# Designing a minibinder against a DUF1801 protein

The target is a DUF1801 domain-containing protein from Actinomycetota.

Target sequence: MAAKKDPTAEVLDTIAAMTERDRAVAERLHEVITTAAPELSPRLWYKQPAYALGGPKGKVLCFFRGADVDGERYLSFGFSGEARLDDGGLWPTAYAVTEVTDAVAERITGLVQDAVSGTR

Starting binder sequence: SAEEDAERAFKAVQKAIEGMSLEGQLEFLEKVAEFVEKHFSPFDAFSQKFYNLLEQVRWKVEDLEDAQ

Modelled complex:
């Protein structure tokens, strides 16, 4: 495999190369995000799996960084400044994630869908 | 003041980058990105602007390589 990289393949390769604990969370997040908003284009954004609206060079809306990159007990998942998630004077920017349960996945699905809807 | 010193340093970095070839800019920004990654939250607005700049420079380098 020496060809120029498909951005989705680069994201999947990066996730596969993570430590076991980060990989478990990241694989689940990737599936949740891409299922929630299939129009998002995965790509690396400074080594970070990121999900962009508007094609392969579009605006990054959300991204995550593994726990082992920062030496933390949690993976960091959140939204770029391009996401529009205002809800009555507050909005999420980032979450500490240790496990993607069904409840966590459902919440992230809604946030991702809202971010796509508000950014359009 | 410390704020004035930070502003001067940032402007000096911006000026130095403008004098570099695209490949030099990419190399420099990748080194600075290691510092940003280590010392700033990825969700900080500065980090995101920096990563966007790095990405744009990388795409320009890739465009030149594809034109070869």
């Amino acid at each position: 495999m020496a060809a120029k990289k498909d951005p989705t393949a680069e994201v999947l390769d990066t996730i596969a190369a993570m430590t076991e604990r980060d990989r478990a969370v990241a694989e689940r997040l990737h599936e949740v995000i891409t299922t929630a908003a299939p129009e998002l284009s995965p790509r690396l954004w400074y080594k970070q799996p990121a999900y962009a609206l508007g094609g392969p060079k579009g605006k990054v809306l959300c991204f995550f960084r593994g726990a082992d990159v920062d030496g933390e007990r949690y993976l960091s998942f959140g939204f770029s400044g391009e996401a529009r998630l205002d809800d009555g004077g507050l909005w999420p920017t980032a979450y500490a994630v240790t496990e993607v349960t069904d409840a966590v996945a459902e919440r992230i699905t809604g946030l991702v869908q809202d971010a796509v809807s508000g950014t359009r | 003041s410390a704020e004035e010193d930070a502003e001067r340093a940032f402007k000096a970095v911006q000026k130095a980058i403008e004098g570099m070839s695209l490949e030099g800019q990419l190399e420099f920004l990748e080194k600075v990105a290691e510092f940003v990654e280590k010392h700033f939250s990825p969700f900080d607005a500065f980090s995101q602007k920096f990563y966007n700049l790095l990405e744009q420079v990388r795409w320009k380098v890739e465009d030149l390589e594809d034109a070869q």

All structures and outcomes here are computed predictions, untested by experiment.

## The third helix and its neighbours

What does Asp63Ser, late in the binder's third helix, do to predicted binding?

It impairs it severely, leaving no reliable pose, so the starting design remains the incumbent. Asp63 only grazes target Lys57. Its negative charge may help attract that lysine, but so slight a contact hardly explains the loss.

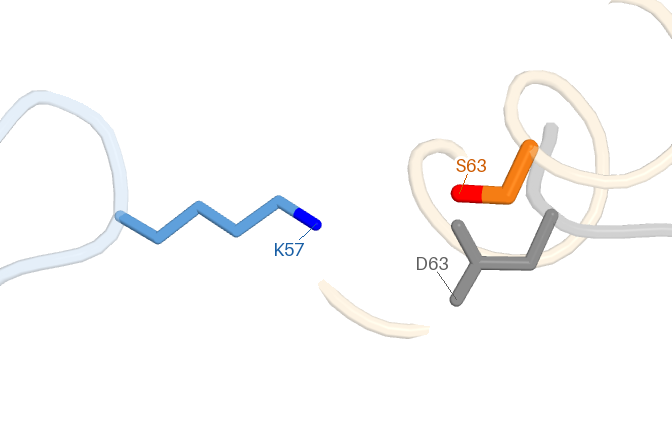
Asp63Ser beside target Lys57, with the old side chain gray, the new one orange and target residues blue. Only one of the repeated predictions is pictured each time, with dashes for its possible hydrogen bonds; the text counts only contacts that most of the models share.

Does modelled binding survive Phe10Leu, Ala33Phe and Asn52Tyr, one in each helix, intact?

No, it weakens. Position 10 has no lasting target contact either way, and position 33 still rests against target Tyr46. Asn52 lies against target Trp45 and hydrogen-bonds to it, whereas Tyr52 meets target Lys59. Binder Glu37 also trades target Tyr46 for a salt bridge with Lys47. This candidate cannot apportion the blame.

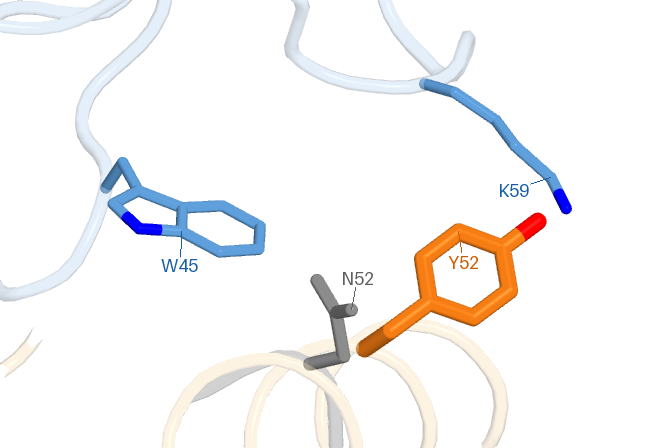
Asn52Tyr with target Trp45 and Lys59.

How is Ala33Phe alone expected to bind relative to the incumbent?

Likely less well. Both side chains reach target Tyr46 from the second helix, but with phenylalanine present, binder Glu37 loses its hydrogen bond and packing there. The larger ring plausibly rearranges this patch, and new Tyr46 contacts from binder Pro42, Ser47 and Gln48 do not compensate.

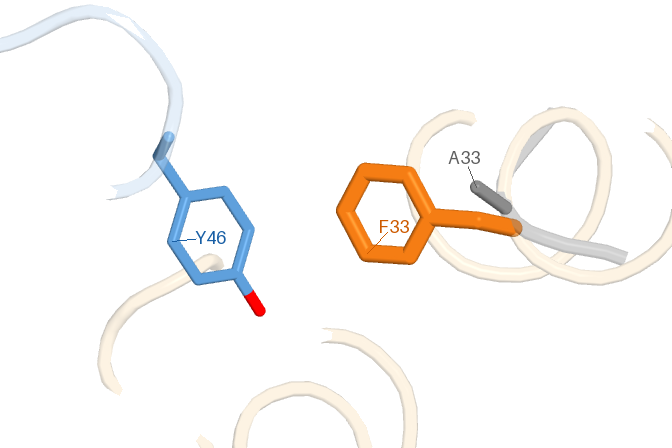
Ala33Phe beside target Tyr46, with the old binder laid onto the new pose.

What is the predicted effect on binding of Glu65Tyr, near the end of the third helix?

It improves it, and this candidate becomes the incumbent. Neither side chain touches the target steadily. Binder Tyr51 gains packing against target Gln48, so the benefit may be indirect, though the contacts do not show how it arises.

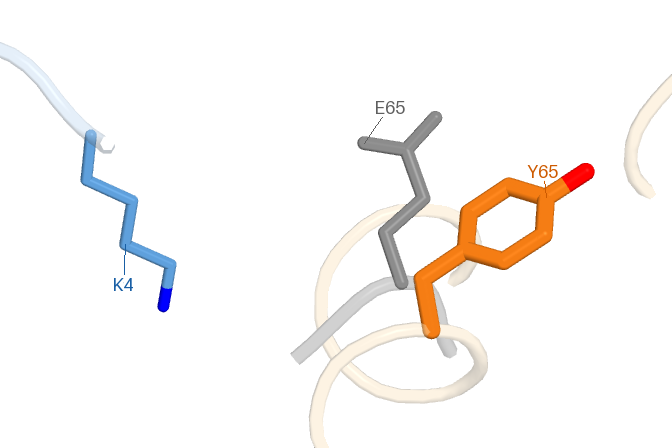
Glu65Tyr with target Lys4.

Does computed binding hold up under Glu55Ala, midway along the same helix?

No, it weakens drastically, and the binder cannot be placed with confidence. Glu55 forms a salt bridge with target Arg43. Alanine has neither the charge nor the reach for that, suggesting that the pair is an important anchor.

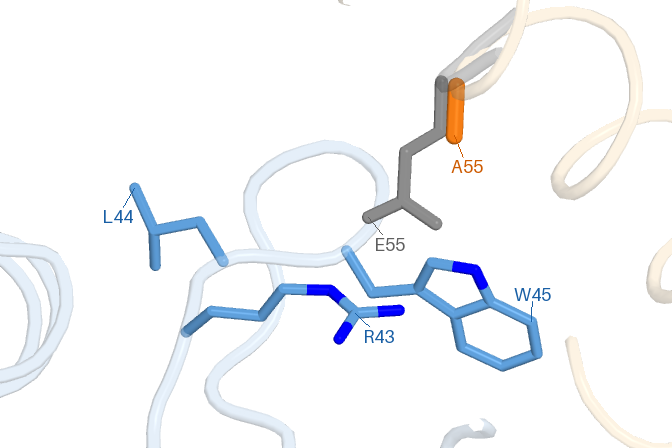
Glu55Ala laid onto the earlier pose, with target Arg43, Leu44 and Trp45.

## The loop and the aromatic patch

Where do Pro42Trp, Gln48Trp and Tyr51His together leave expected binding?

Likely far below the incumbent's, with no dependable pose. Beforehand, loop residue Pro42 sits against target Phe63 and Arg65. In the third helix, binder Gln48 contacts target Trp45, Ser80 and the Gly81 backbone, while Tyr51 lies against target Trp45, Tyr46 and Gln48. Two tryptophans may crowd the site and histidine offers less surface, but their effects cannot be separated.

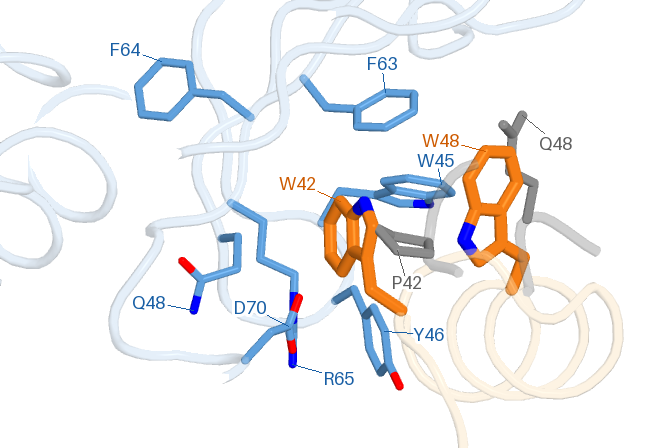
Gln48Trp and Pro42Trp with target residues including Trp45, Tyr46, Phe63 and Arg65.

What does Asn52Tyr by itself do to modelled binding?

It impairs it greatly, and no convincing complex emerges. Asparagine's compact amide hydrogen-bonds to target Trp45, a geometry that a bulky phenol probably cannot copy. Why the same mutation costs less in the earlier triple is unclear from the contacts.

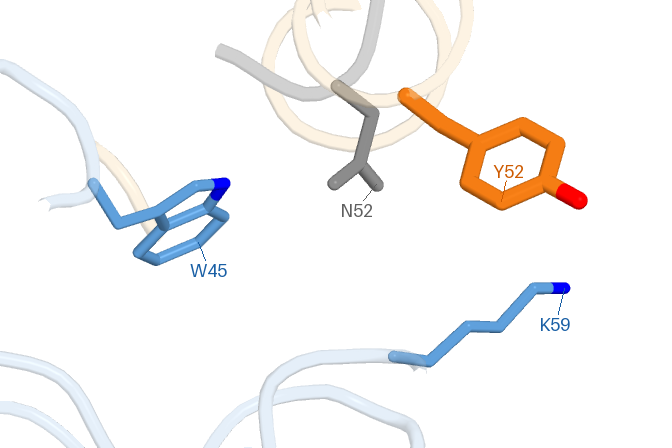
Asn52Tyr beside target Trp45 and Lys59.

Does predicted binding come through Glu34Leu, Glu37Gln and Phe43Arg intact?

No, it falls sharply, and the pose becomes uncertain. In the second helix, Glu34 only brushes target Tyr46, while Glu37 hydrogen-bonds to it. The loop's Phe43 nestles against target Phe63, Ser76, Phe77, Gly78 and Ala94. Putting a charge on that largely nonpolar strand surface is a plausible cause, although it is not tested alone.

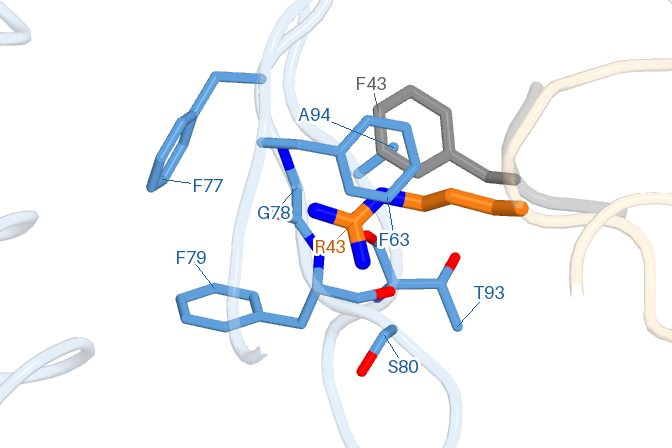
Phe43Arg laid onto the earlier pose, with target residues including Phe63, Phe77, Gly78 and Ala94.

How should Phe43Tyr compare with the incumbent in predicted binding?

It is likely weaker. The ring keeps its neighbours and adds hydrogen bonds to target Ser76 and the backbones of Ser76 and Gly78. Elsewhere, binder Glu37 gains a salt bridge with target Arg65, while binder Tyr51 loses target Gln48. In this setting, the new bonds may not repay the cost of stripping water from the hydroxyl.

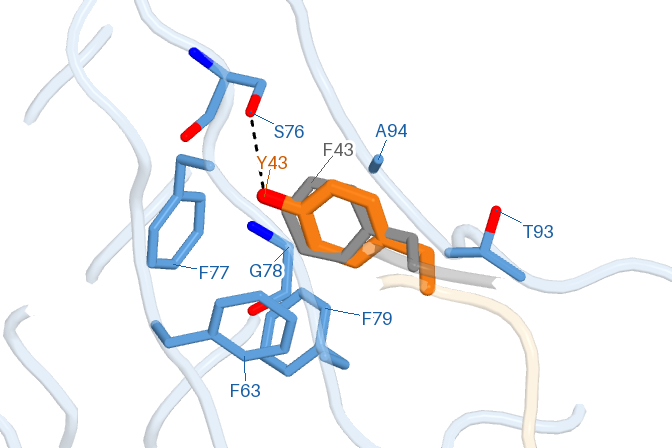
Phe43Tyr with target residues including Phe63, Ser76, Gly78 and Ala94.

## The rim and the loop

What effect does Asp66Tyr, at the tip of the third helix, have on computed binding?

Essentially none, so the incumbent stays. A salt bridge with target Lys4 gives way to packing against that lysine and a hydrogen bond to its backbone, apparently an even trade.

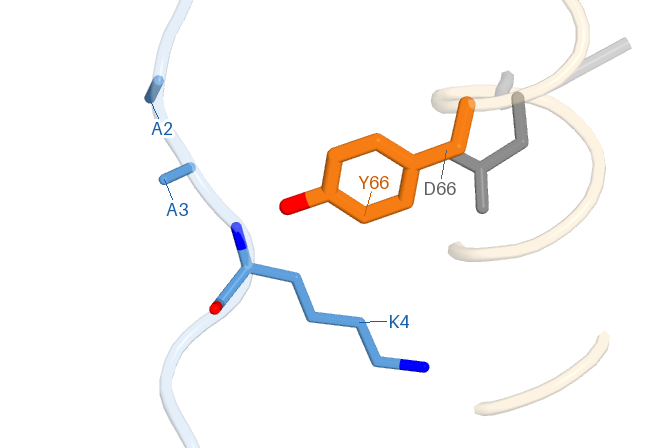
Asp66Tyr with target Ala2, Ala3 and Lys4.

Does modelled binding survive Pro42Tyr in the loop intact?

No, it weakens greatly. Tyrosine still meets target Phe63 and Arg65 and also reaches Tyr46, but the binder shifts. Its Ser47 gains hydrogen bonds to target Tyr46, while its Glu37 loses one and its Ala33 loses contact. Proline's small, rigid ring probably sets the loop's shape in a way tyrosine cannot.

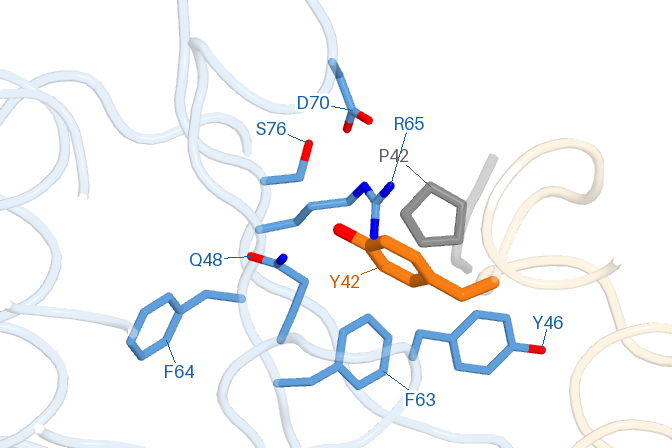
Pro42Tyr with target residues including Tyr46, Phe63 and Arg65.

How is Lys49Glu, early in the third helix, expected to bind relative to the incumbent?

Likely better, and it is carried forward with Glu65Tyr. Lys49 has no steady partner, and Glu49 lies near the like-charged target Glu82, so local contacts do not explain the gain. An accompanying shift in pose may: binder Val36 now meets target Tyr46, Pro42 meets target Trp45, and Glu37 swaps its hydrogen bond to target Tyr46 for a salt bridge with Lys47.

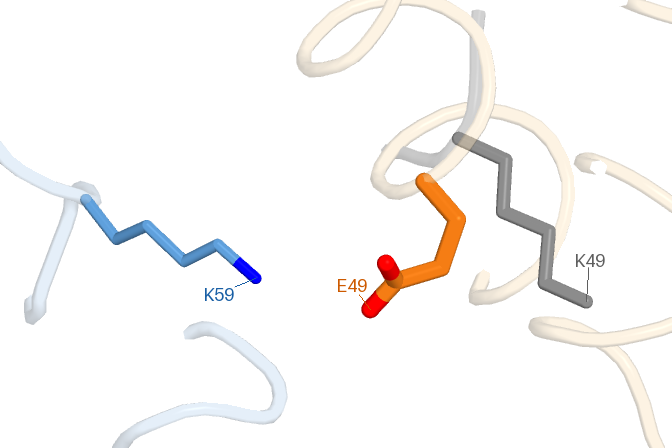
Lys49Glu with target Lys59.

What do Phe10Leu, Val36Trp and Phe43Tyr together do to predicted binding?

They improve it, and all three enter the incumbent. Position 10 still lacks a steady target contact. Trp36, in the second helix, offers target Tyr46 a broader surface than valine, and Tyr43 adds hydrogen bonds to target Ser76 and the Gly78 backbone. Phe43Tyr fares worse alone in an earlier incumbent, so either its companions outweigh it or the new setting suits it. None can be credited individually.

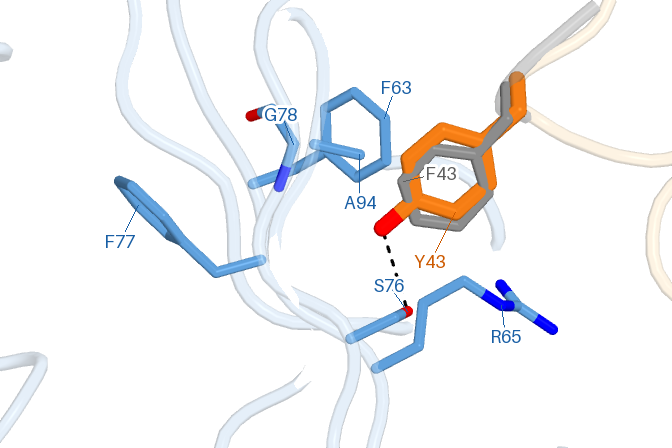
Phe43Tyr with target residues including Phe63, Arg65, Ser76 and Gly78.

## Around target Tyr46 and Lys47

Does computed binding hold up under Glu37Ile in the second helix?

No, it weakens. Isoleucine still lies against target Tyr46 and Lys47 but cannot form the salt bridge with the lysine. The charge therefore seems to contribute something that packing alone does not.

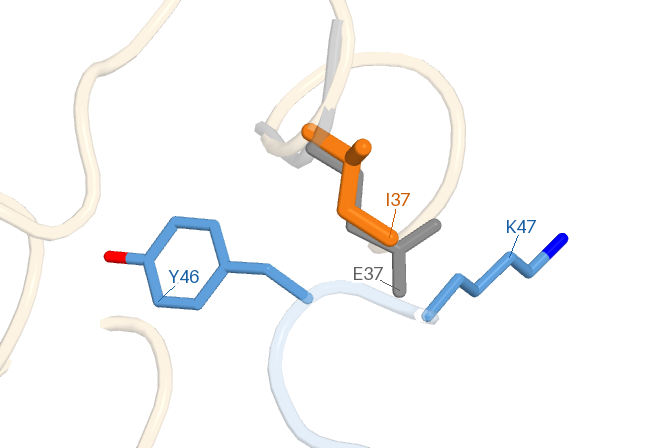
Glu37Ile with target Tyr46 and Lys47.

Where does Tyr51Trp, in the third helix, leave expected binding?

Likely far below the incumbent's. Both rings contact target Trp45 and Tyr46, but tryptophan loses tyrosine's hydrogen bond to the Tyr46 backbone. Binder Glu37 also loses its salt bridge. New contacts from binder Trp36 and Tyr65 do not make up for this, suggesting that the site needs tyrosine's shape and hydroxyl.

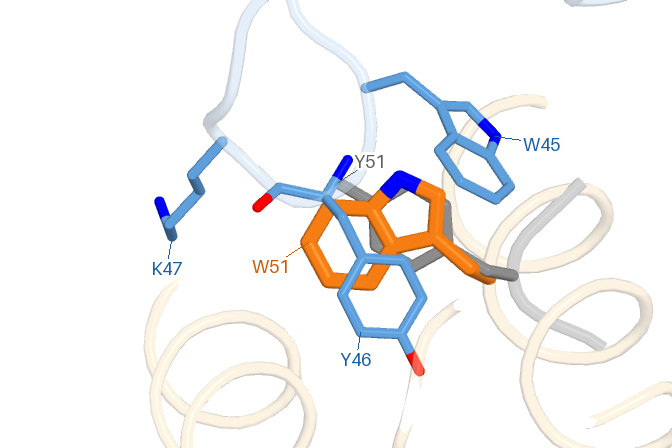
Tyr51Trp with target Trp45, Tyr46 and Lys47.

What is the modelled effect on binding of Glu37Arg, Trp59Gln and Glu62Asp?

They impair it severely, leaving no trustworthy pose. Arg37 puts a positive charge where glutamate pairs with target Lys47. In the third helix, Gln59 removes the ring that lies against target Arg43 and Lys57, while Glu62 has only a glancing contact with target Lys4 to lose. Repulsion and lost packing could both contribute.

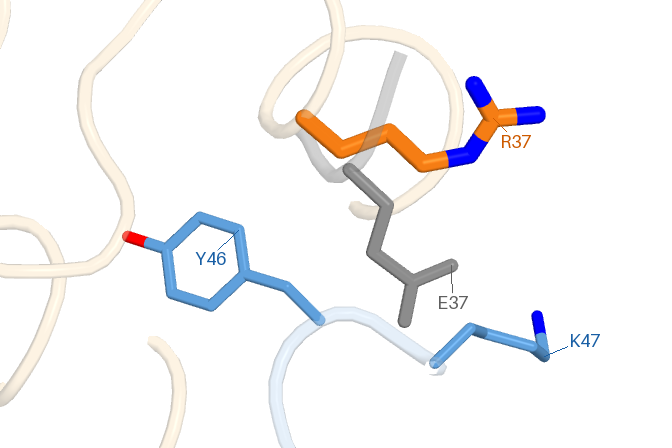
Glu37Arg laid onto the earlier pose, with target Tyr46 and Lys47.

Does predicted binding survive Ser47Ala, early in the third helix, intact?

No, it drops steeply. Ser47 hydrogen-bonds to target Tyr46 through both side chain and backbone, whereas alanine makes no lasting contact. The backbone bond from binder Gln48 to that tyrosine disappears too, so one small hydroxyl appears to organize a local network.

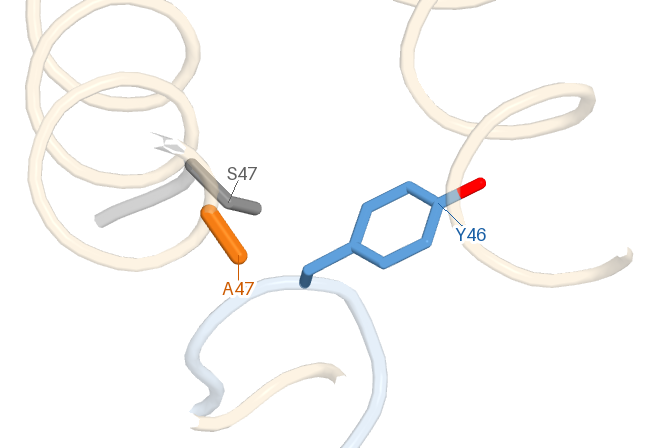
Ser47Ala beside target Tyr46.

How is Glu37Trp expected to bind relative to the incumbent?

Likely less well. Tryptophan contacts target Tyr46 and Lys47 without the salt bridge, and binder Gln48 loses its packing against target Ser80. As with isoleucine, nonpolar surface seems a poor substitute for the charge.

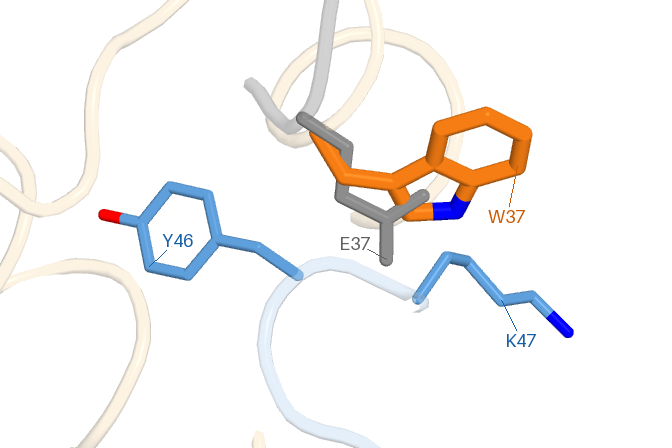
Glu37Trp with target Tyr46 and Lys47.

## The whole interface

The best design carries Phe10Leu, Val36Trp, Phe43Tyr, Lys49Glu and Glu65Tyr. It has a confidently modelled interface and is predicted to bind far better than the starting design.

Final binder sequence: SAEEDAERALKAVQKAIEGMSLEGQLEFLEKVAEFWEKHFSPYDAFSQEFYNLLEQVRWKVEDLYDAQ

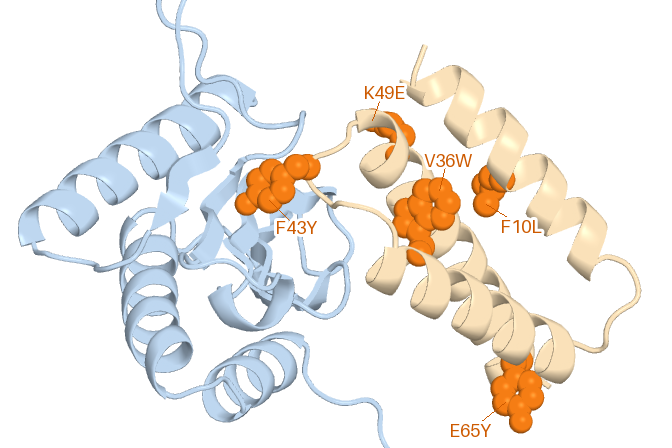
The final complex, with the target pale blue, the binder pale orange and side chains that differ from the start as orange spheres.

The predictions favor a binder that surrounds target Trp45 and Tyr46 with packing and well-placed hydrogen bonds. Single mutations support serine at binder position 47, tyrosine at 51 and asparagine at 52. Binder Trp36 and Gln48 add to this patch, and Trp59 lies against target Arg43 and Lys57, though none of the three is tested alone.

They also favor acidic side chains facing the target's positive charges: Glu55 for Arg43, Glu37 for Lys47 and, less clearly explained, Asp63 near Lys57. Binder position 66 accepts aspartate or tyrosine. The binder's loop does best with proline at 42 and an aromatic ring at 43 against the target's strands, with tyrosine succeeding only in combination.

The changes to avoid, by these predictions, are removing the acids at 37, 55 or 63, removing the hydroxyl at 47, and putting larger aromatic side chains at 33, 42, 51 or 52.